Designing a minibinder against triosephosphate isomerase

The target is a eukaryotic triosephosphate isomerase: MGRRPIVGGNWKCNPAEISKLDGLVANINACDTSGCDVYVCPSPLHVGLVYNKFTNGACVAPQNCNFKGCGAYTGEMAVDQMVDMGMKWCLIGHSERRGEFGLPTPVESSELLATKCKYILEKGMKCIYAIGEPLPIREKGIDAVLAYCVEQLTPFKDILDPETVVLAYEPVWSIGTGVTATPEQAQETHAAIRKWISENVSPKCAEGIRIQYGGSANAKNAPELSACADVDGFLVGGASLKPEFDVDVSAKS

The starting binder has 66 residues: SNPEREAALAALDAYSLSGGSDDDERQVAAEALKAFLEAAKKDKDLGVSPETLQLYQQIYEHLKEQ

This is the structural model for those sequences.
């Protein structure tokens, strides 16, 4: 019995106009979710507009959360609010929030993300945790790539659990560019991460935890990536805004 | 510090932030990657490994063909 595939669509900060949301919801509802868990990450302003619009078992995973619950945290989305709305997943740790692109916005550390994850799990939700290396690290080879990802995972050693945490491996150099890891690169990196989990968390966690590939996965390249034994699905960016997203959902089945 | 490499990384970041839809930024990134690849092949004293050349070539070919 293998791991059940999981595919997510990260809408990032899109679309600009709420009039476009019905079409995006329709694209998700057209997916066959019988063999695959499906989540969508709407822009924060759109979460309340779409959270209850999916009819096929797809669900919403907000793109971030607060490190604690409700309170004097102006601007935050609390996990408590997500639970009240019936949400089951939250995405944290996307590279756009970690300083990987030199944006002038605050940088989230792996320690902060572990604090967020603990709170997500404590409130009964599940976590998608994004990891991945920038191009200068990839240049140094797989050992350096693994070391970088291990730094991102080390605060999670006592948190990782195959039932409640999904990892999304997104090499930074592939995000938003159309450039993907080759199947060999993706398999090698996913297997190295799983091996580290086996040795440092437990063999059972490593066997059960799902590791998604992100970074320009789309309908064209998903079939070849899905053949990788250690790729358990995809976190899809721009392609998730398109009707062809159903191909990404079906690629592993 | 290799200025062609730094220019290629900056251009690739700009294209990535556009969501892969800005054709001008894609072309700037492709040209910067080409310039780095050419500089690295001509000047072995830059210390660029064959593995790094392969990686940047892979990215360049992707950007060039779009």
């Amino acid at each position: 019995m293998g791991r059940r595939p999981i595919v997510g669509g990260n809408w990032k900060c899109n679309p600009a106009e709420i009039s476009k949301l019905d079409g995006l919801v329709a694209n998700i509802n057209a997916c066959d979710t019988s063999g695959c868990d499906v989540y969508v990450c709407p822009s924060p302003l759109h979460v309340g507009l779409v959270y209850n619009k999916f009819t096929n078992g797809a669900c919403v995973a907000p793109q971030n959360c607060n490190f604690k619950g409700c309170g004097a945290y102006t601007g935050e989305m609390a996990v408590d609010q997500m639970v009240d709305m019936g949400m089951k997943w939250c995405l944290i740790g996307h590279s756009e929030r970690r300083g990987e692109f030199g944006l002038p916005t605050p940088v989230e550390s792996s320690e902060l993300l572990a604090t967020k994850c603990k709170y997500i799990l404590e409130k009964g939700m599940k976590c998608i945790y994004a990891i991945g290396e920038p191009l200068p690290i990839r240049e140094k080879g797989i050992d350096a790539v693994l070391a970088y990802c291990v730094e991102q995972l080390t605060p999670f050693k006592d948190i990782l659990d195959p039932e409640t945490v999904v990892l999304a491996y997104e090499p930074v150099w592939s995000i938003g560019t159309g450039v993907t890891a080759t199947p060999e690169q993706a398999q090698e990196t996913h297997a190295a991460i799983r091996k580290w989990i086996s040795e440092n968390v437990s063999p059972k966690c490593a066997e059960g935890i799902r590791i998604q590939y992100g970074g320009s996965a789309n309908a064209k390249n998903a079939p070849e990536l899905s053949a990788c034994a250690d790729v358990d699905g995809f976190l899809v960016g721009g392609a998730s805004l398109k009707p062809e997203f159903d191909v990404d959902v079906s690629a592993k089945s | 510090s290799n200025p062609e490499r730094e220019a290629a990384l900056a251009a690739l970041d700009a294209y990535s932030l556009s969501g892969g839809s800005d054709d001008d930024e894609r072309q700037v990134a492709a040209e910067a990657l080409k310039a780095f690849l050419e500089a690295a092949k001509k000047d072995k004293d830059l210390g660029v490994s064959p593995e790094t050349l392969q990686l940047y070539q892979q990215i360049y070919e992707h950007l060039k063909e779009q």

The site on the target includes helical residues L135, P136, R138, E139, W173 and Q185, and loop residues K12, N14, E100, F101, L103 and I175 through T182. All structures and outcomes here come from a structure prediction model, and real binding may differ.

Each round mutates the baseline, the best binder so far. We begin with the starting design, which the model cannot place on the target with confidence.

Round 1. What happens with S16W/L17M/Q66N, two mutations in the binder's first helix and one at its C-terminus?

Result: The design ranks worse. Its position is as uncertain as the baseline's, so there are no reliable contacts to explain why.

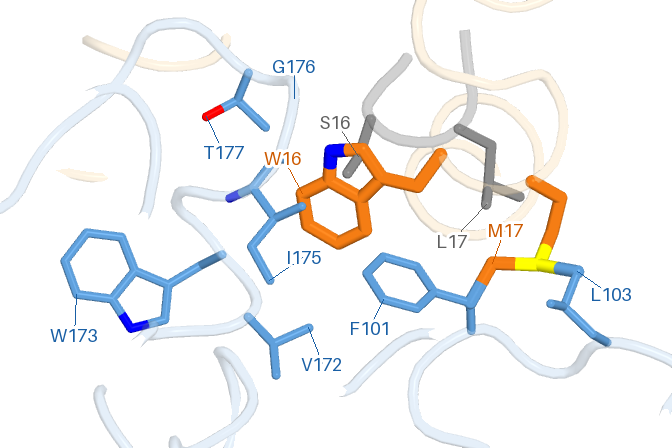
S16W and L17M near target F101, L103, W173 and I175, with old side chains in gray, new ones in orange and target residues in blue. In every panel, a dashed line is a polar contact in that particular model; some don't hold up in repeat predictions, and the text doesn't count them.

Round 2. How does L12F, an aromatic ring in place of a leucine in the first helix, fare?

Result: Predicted affinity is lower. The binder still has no settled position, which leaves the cause unknown.

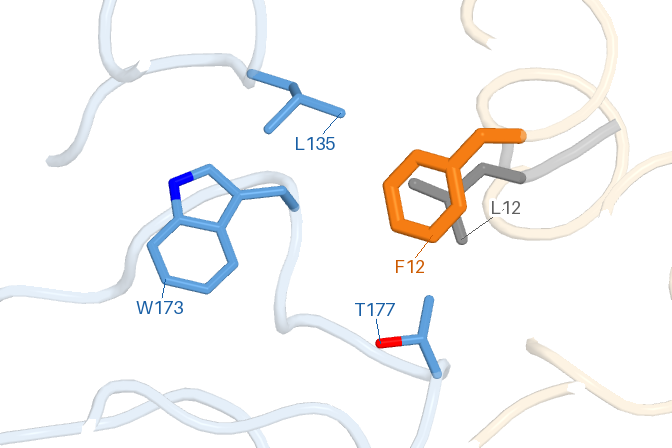
L12F with target L135, W173 and T177.

Round 3. What does G19D do in the loop after the first helix?

Result: It ranks better. The binder now has a credible pose, in which D19 forms a salt bridge with target K12. Glycine has no side chain to offer a lysine, and the new charge pair plausibly anchors the binder. G19D enters the baseline.

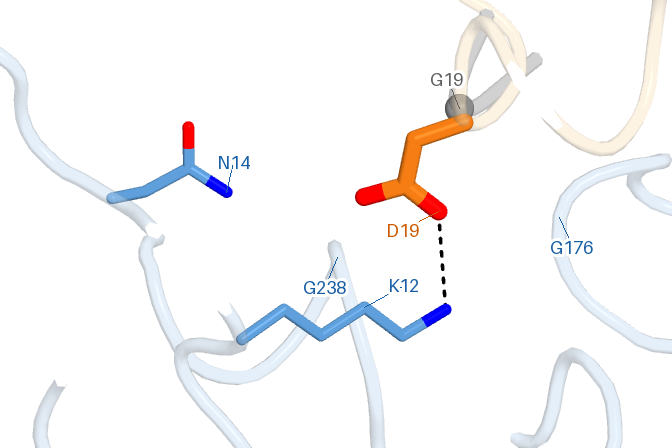
G19D with target K12, N14 and G176.

Round 4. What if the first helix takes S16Y?

Result: Predicted affinity falls. Binder S16 makes a hydrogen bond to the backbone of target I175, and with tyrosine the whole pose becomes uncertain. A small hydroxyl side chain can sit close to a backbone, where a ring probably cannot fit.

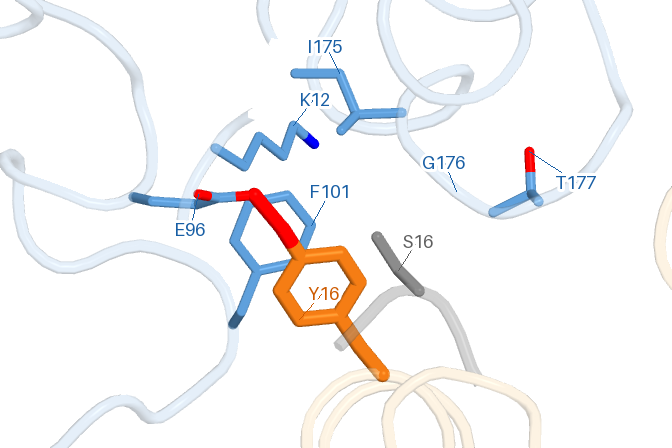
S16Y with target F101, I175, G176 and T177.

Round 5. How about L63Q, a polar side chain near the end of the third helix?

Result: The design ranks far worse. Binder L63 only grazes target T177, yet with glutamine the model no longer places the binder reliably. So light a contact does not explain the drop; the leucine may also support the binder's own fold.

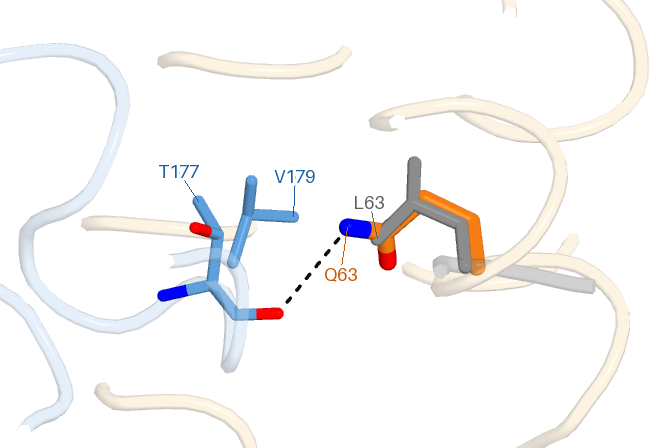
L63Q with target T177 and V179.

Round 6. And next door, what comes of H62Q?

Result: Predicted affinity is far higher. The histidine rests against target V179, and glutamine keeps that contact while adding a hydrogen bond to the backbone of target T180. Its flexible amide probably reaches a partner that the rigid ring misses. Elsewhere, binder D19 gains packing against target K12, and binder Q66 against target G178. H62Q is carried forward.

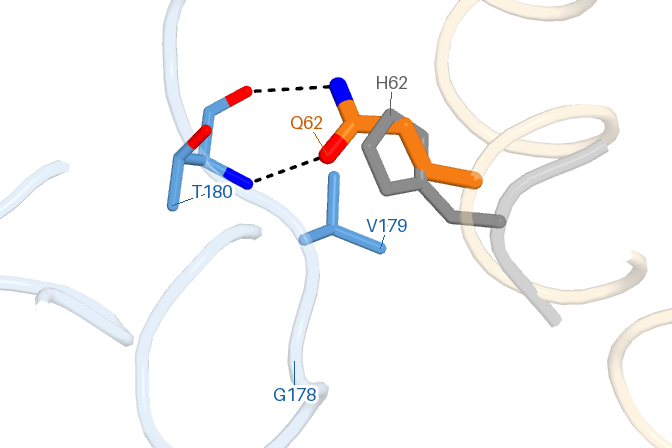
H62Q with target G178, V179 and T180.

Round 7. Where does L9Y, in the first helix, leave us?

Result: It ranks worse. Tyrosine keeps the leucine's contacts with target L135 and P136, and also touches and hydrogen-bonds to target E139. Binder S16 and Q58 gain contacts too, while binder D19 loses its packing against target K12. That loss may matter, but the contacts give no clear explanation.

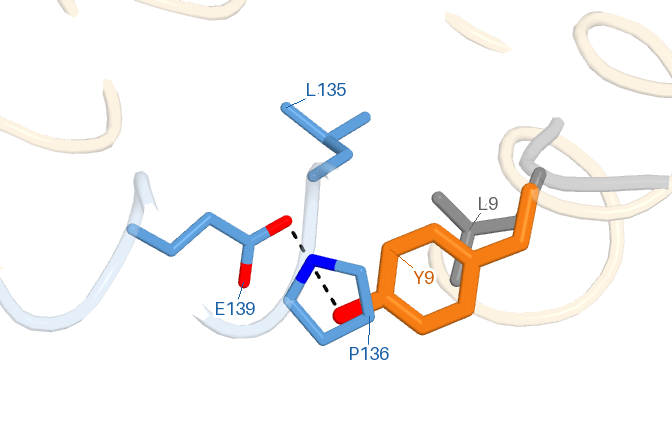
L9Y with target L135, P136 and E139.

Round 8. How does L12F behave on the present baseline?

Result: Predicted affinity is again lower. Binder L12 lies against target T177, and phenylalanine reaches target L135, W173 and V179 as well. Binder Q58 gains target T182, but binder L17, D19 and I59 lose packing against target L103, K12 and W173, respectively. The ring seems to win its contacts by displacing others.

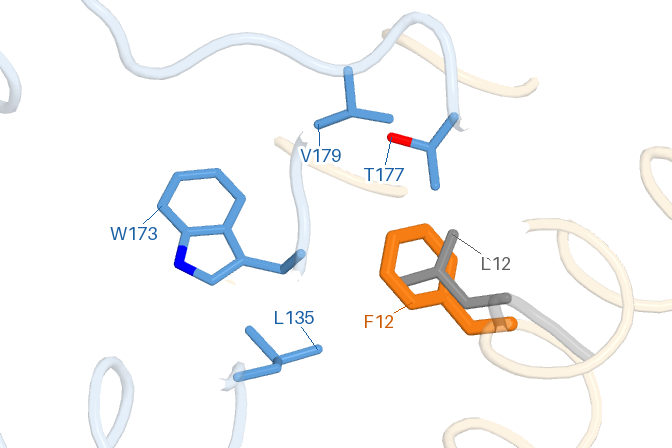
L12F with target L135, W173, T177 and V179.

Round 9. What does I59L, an exchange of isomers in the third helix, do?

Result: The leucine version ranks worse. Binder I59 nestles among target L135, W173 and V179. Leucine misses V179, and binder L12 also loses target T177. With size and hydrophobicity unchanged, the likely cause is shape: isoleucine branches closer to the backbone.

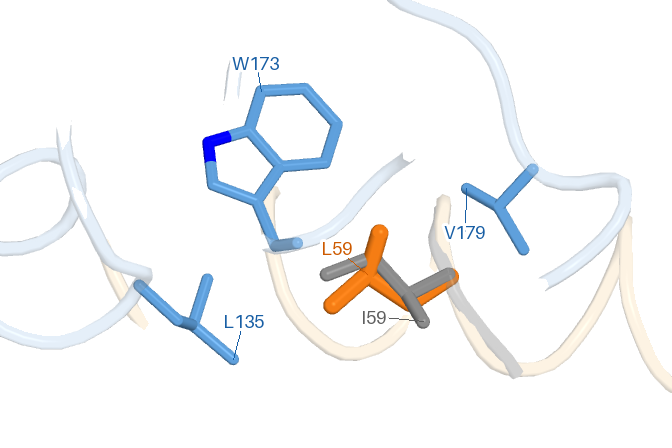
I59L with target L135, W173 and V179.

Round 10. What about Y56S, one turn earlier in that helix?

Result: Predicted affinity is far lower. Binder Y56 leans on target L135 and E139 and hydrogen-bonds to the glutamate. Serine makes no lasting contact, and binder D19 loses packing against target K12. Both side chains carry a hydroxyl, but serine presumably lacks the reach to use it here.

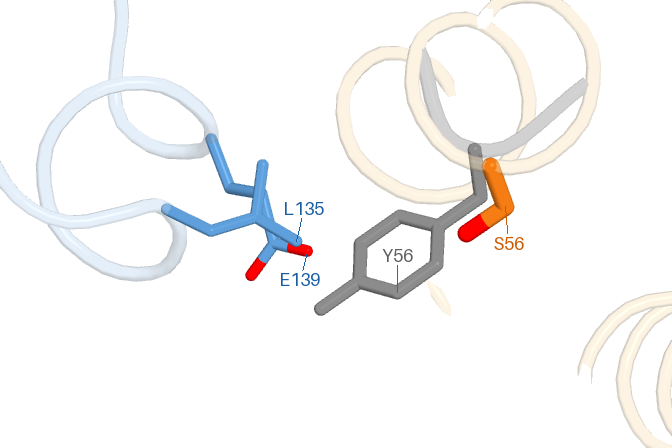
Y56S with target L135 and E139.

Round 11. How do E4L/L9Y/L33F, spread over the first two helices, fare together?

Result: The combination ranks better. Binder Y9 again adds packing and a hydrogen bond at target E139. In the second helix, F33 reaches target L135, which L33 did not, while position 4 stays clear of the target. Binder L12 gains target W173, and binder D19, Y56 and I59 lose packing against target K12, L135 and W173, respectively.

Since L9Y alone ranks worse on the same baseline, the gain needs one or both companions. The new hydrophobic contact makes L33F a plausible contributor, but no variant isolates it. All three mutations join the baseline.

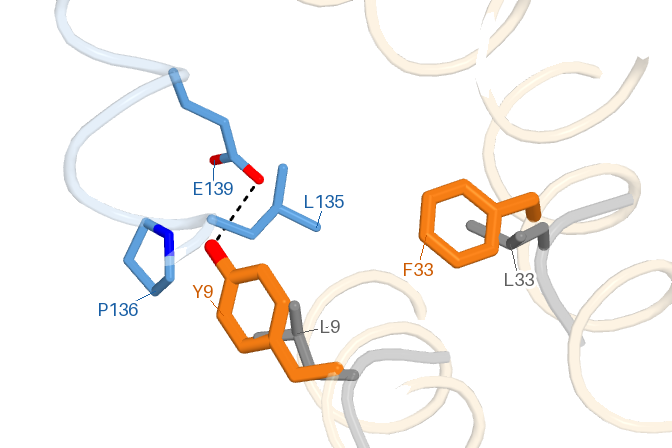
L9Y and L33F with target L135, P136 and E139.

Round 12. What happens with S16G, which removes the side chain altogether?

Result: Predicted affinity drops. The hydrogen bond to the backbone of target I175 disappears, and glycine merely brushes target I175, G176 and T177. Glycine also tends to destabilize helices. Together with S16Y, this suggests that the position suits a small hydrogen-bonding side chain.

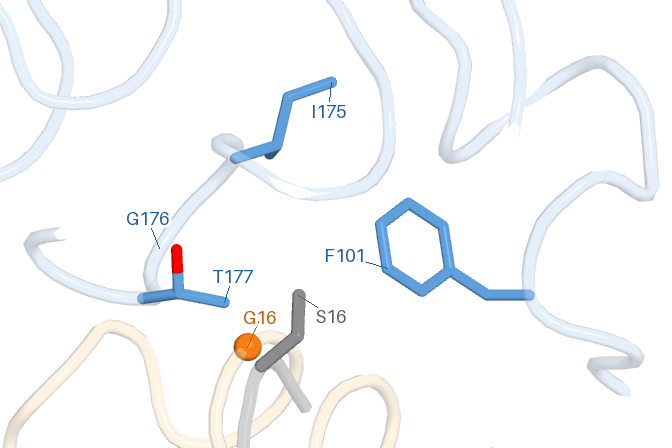
S16G with target I175, G176 and T177.

Round 13. What if that mutation comes as part of D13M/S16G/E38D?

Result: The design ranks about the same, and the baseline stays. Binder D13 only skims target E100 and F101, whereas methionine settles against target F101, V172 and W173. Position 16 again loses its hydrogen bond, and position 38 stays off the target. Binder Y56 and I59 regain target L135 and W173, respectively, while binder Y9 lets go of target E139. Methionine's hydrophobic contacts may offset the glycine, though E38D cannot be ruled out.

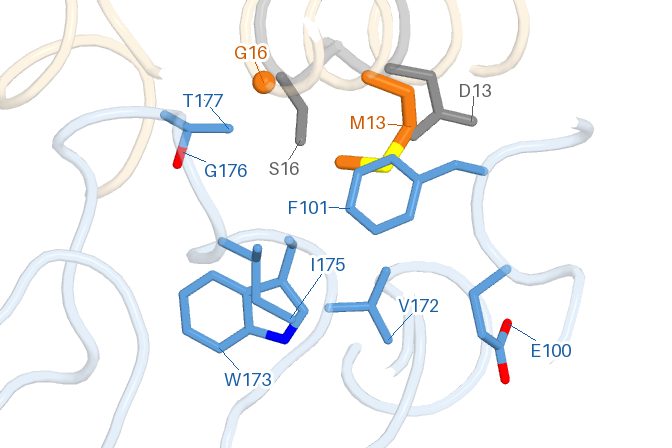
D13M and S16G with target F101, V172, W173 and I175.

Round 14. How does the third helix take L55F?

Result: It ranks worse. Binder L55 sits against target L135, R138 and E139. Phenylalanine trades E139 for target W173, and binder I59 loses target L135. As at position 12, a ring appears to disturb its neighbours' fit.

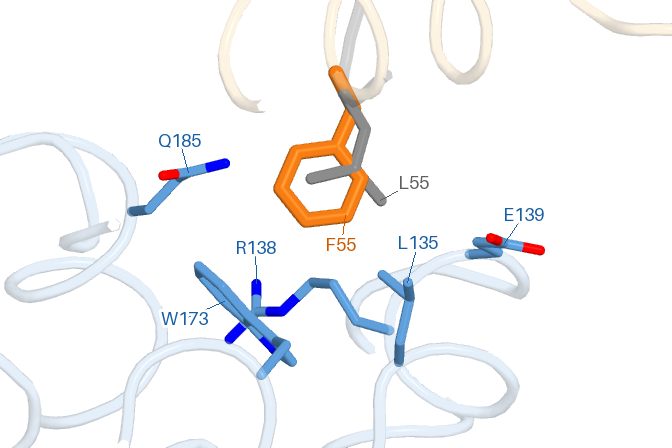
L55F with target L135, R138, E139 and W173.

Round 15. What follows from L55Y/L63F/Q66V, along the third helix and the tail?

Result: Predicted affinity is far lower, and the pose becomes unreliable. In the baseline, binder L55 meets target L135, R138 and E139, binder L63 meets target V179, and binder Q66 hydrogen-bonds to the backbone of target T177. The rings may crowd the interface, and valine's side chain cannot make that bond, but we cannot divide the blame.

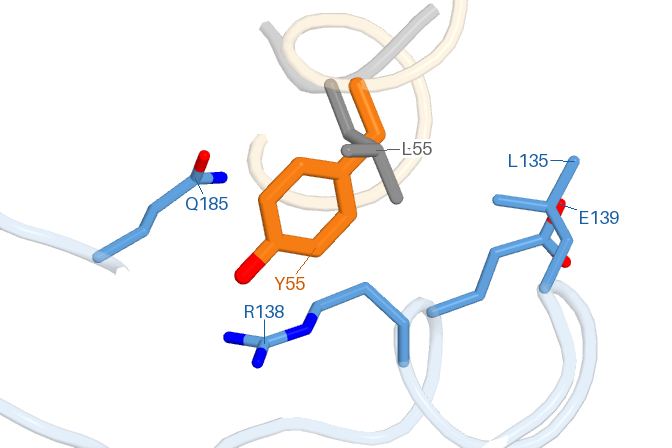
L55Y with target L135, R138, E139 and Q185.

Round 16. And D13E/L17F/Q62S, across the first and third helices?

Result: This design ranks far worse. Binder E13 gains firmer contact with target F101, but F17 keeps only target L103, where L17 also held F101. Binder S62 still touches target V179, though its backbone partner is now target G178 instead of T180. Binder S16 loses its bond to target I175. The altered hydrogen bonds may be costly, but no single mutation can be held responsible.

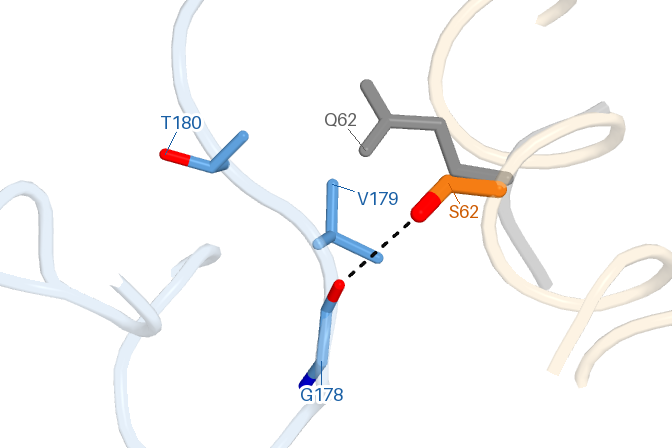
Q62S with target G178, V179 and T180.

Round 17. What do we get from Q58A/Q62F/Q66R, replacing three glutamines toward the C-terminus?

Result: Predicted affinity is far lower, with no dependable pose. In the baseline, binder Q58 touches target T182 and hydrogen-bonds to target Q185 and the T180 backbone. Binder Q62 and Q66 bond to the backbones of target T180 and T177, respectively. Alanine and phenylalanine side chains cannot do this, and arginine differs in length and charge, so losing the network is a likely cause.

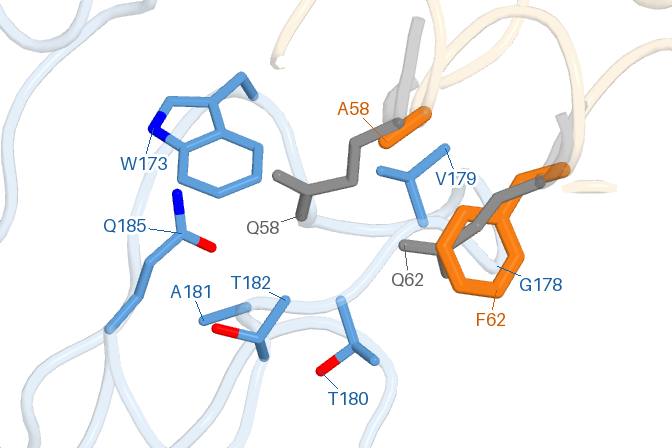
Q62F and Q58A with target V179, T180, T182 and Q185.

Round 18. What does Q66Y do by itself at the C-terminus?

Result: It ranks worse. Binder Q66 bonds to the backbone of target T177 and rests against target G178, whereas tyrosine finds no stable contact. Binder I59 regains target W173, evidently without making up the difference. Even a terminal residue seems to contribute.

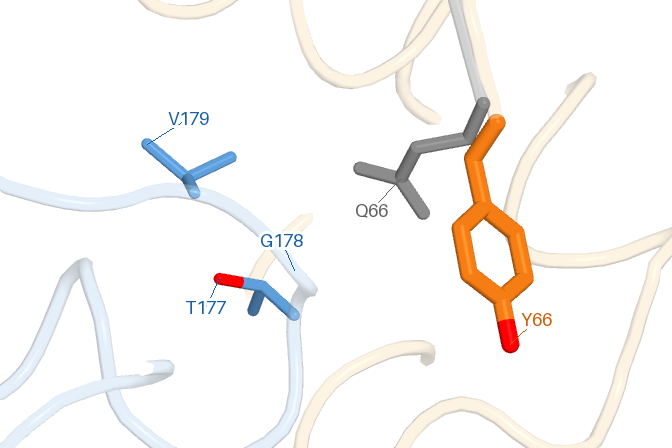
Q66Y with target T177, G178 and V179.

The best design overall is the one from round 11, carrying E4L/L9Y/G19D/L33F/H62Q. It ranks far better than the start and has a confidently predicted interface: SNPLREAAYAALDAYSLSDGSDDDERQVAAEAFKAFLEAAKKDKDLGVSPETLQLYQQIYEQLKEQ

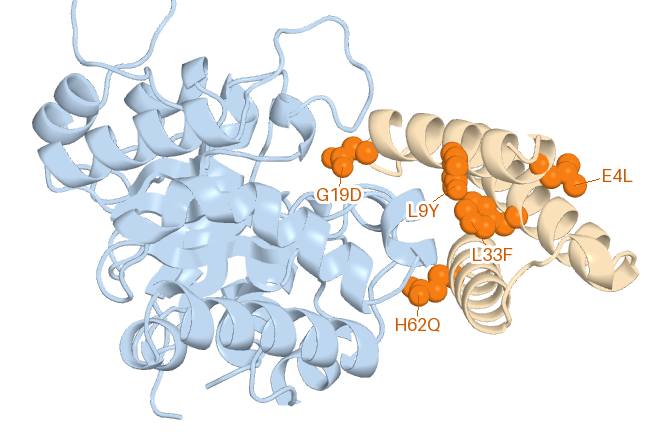
The final complex, with the target in pale blue, the binder in pale orange and side chains that differ from the start as orange spheres.

So what does this target want? The predictions favor an acidic side chain at binder position 19, paired with target K12, and polar side chains that reach the target's exposed backbone. Binder S16 bonds to target I175, binder Q58 and Q62 to target T180, and binder Q66 to target T177.

They also favor closely fitted hydrophobic side chains around target L135, W173 and V179, supplied by binder L12, F33, L55, I59 and L63, with binder L17 against target F101 and L103. Target E139 takes hydrogen bonds from binder Y56 and Y9, the latter favored only in combination, and a salt bridge from binder R5, which no round tests.

The predictions argue against aromatic rings at binder positions 12, 16, 55 and 66, against shrinking Y56, against glutamine at 63 and against even leucine at 59. Above all, they favor additions that preserve the existing fit, since a side chain can gain contacts while the design as a whole ranks worse.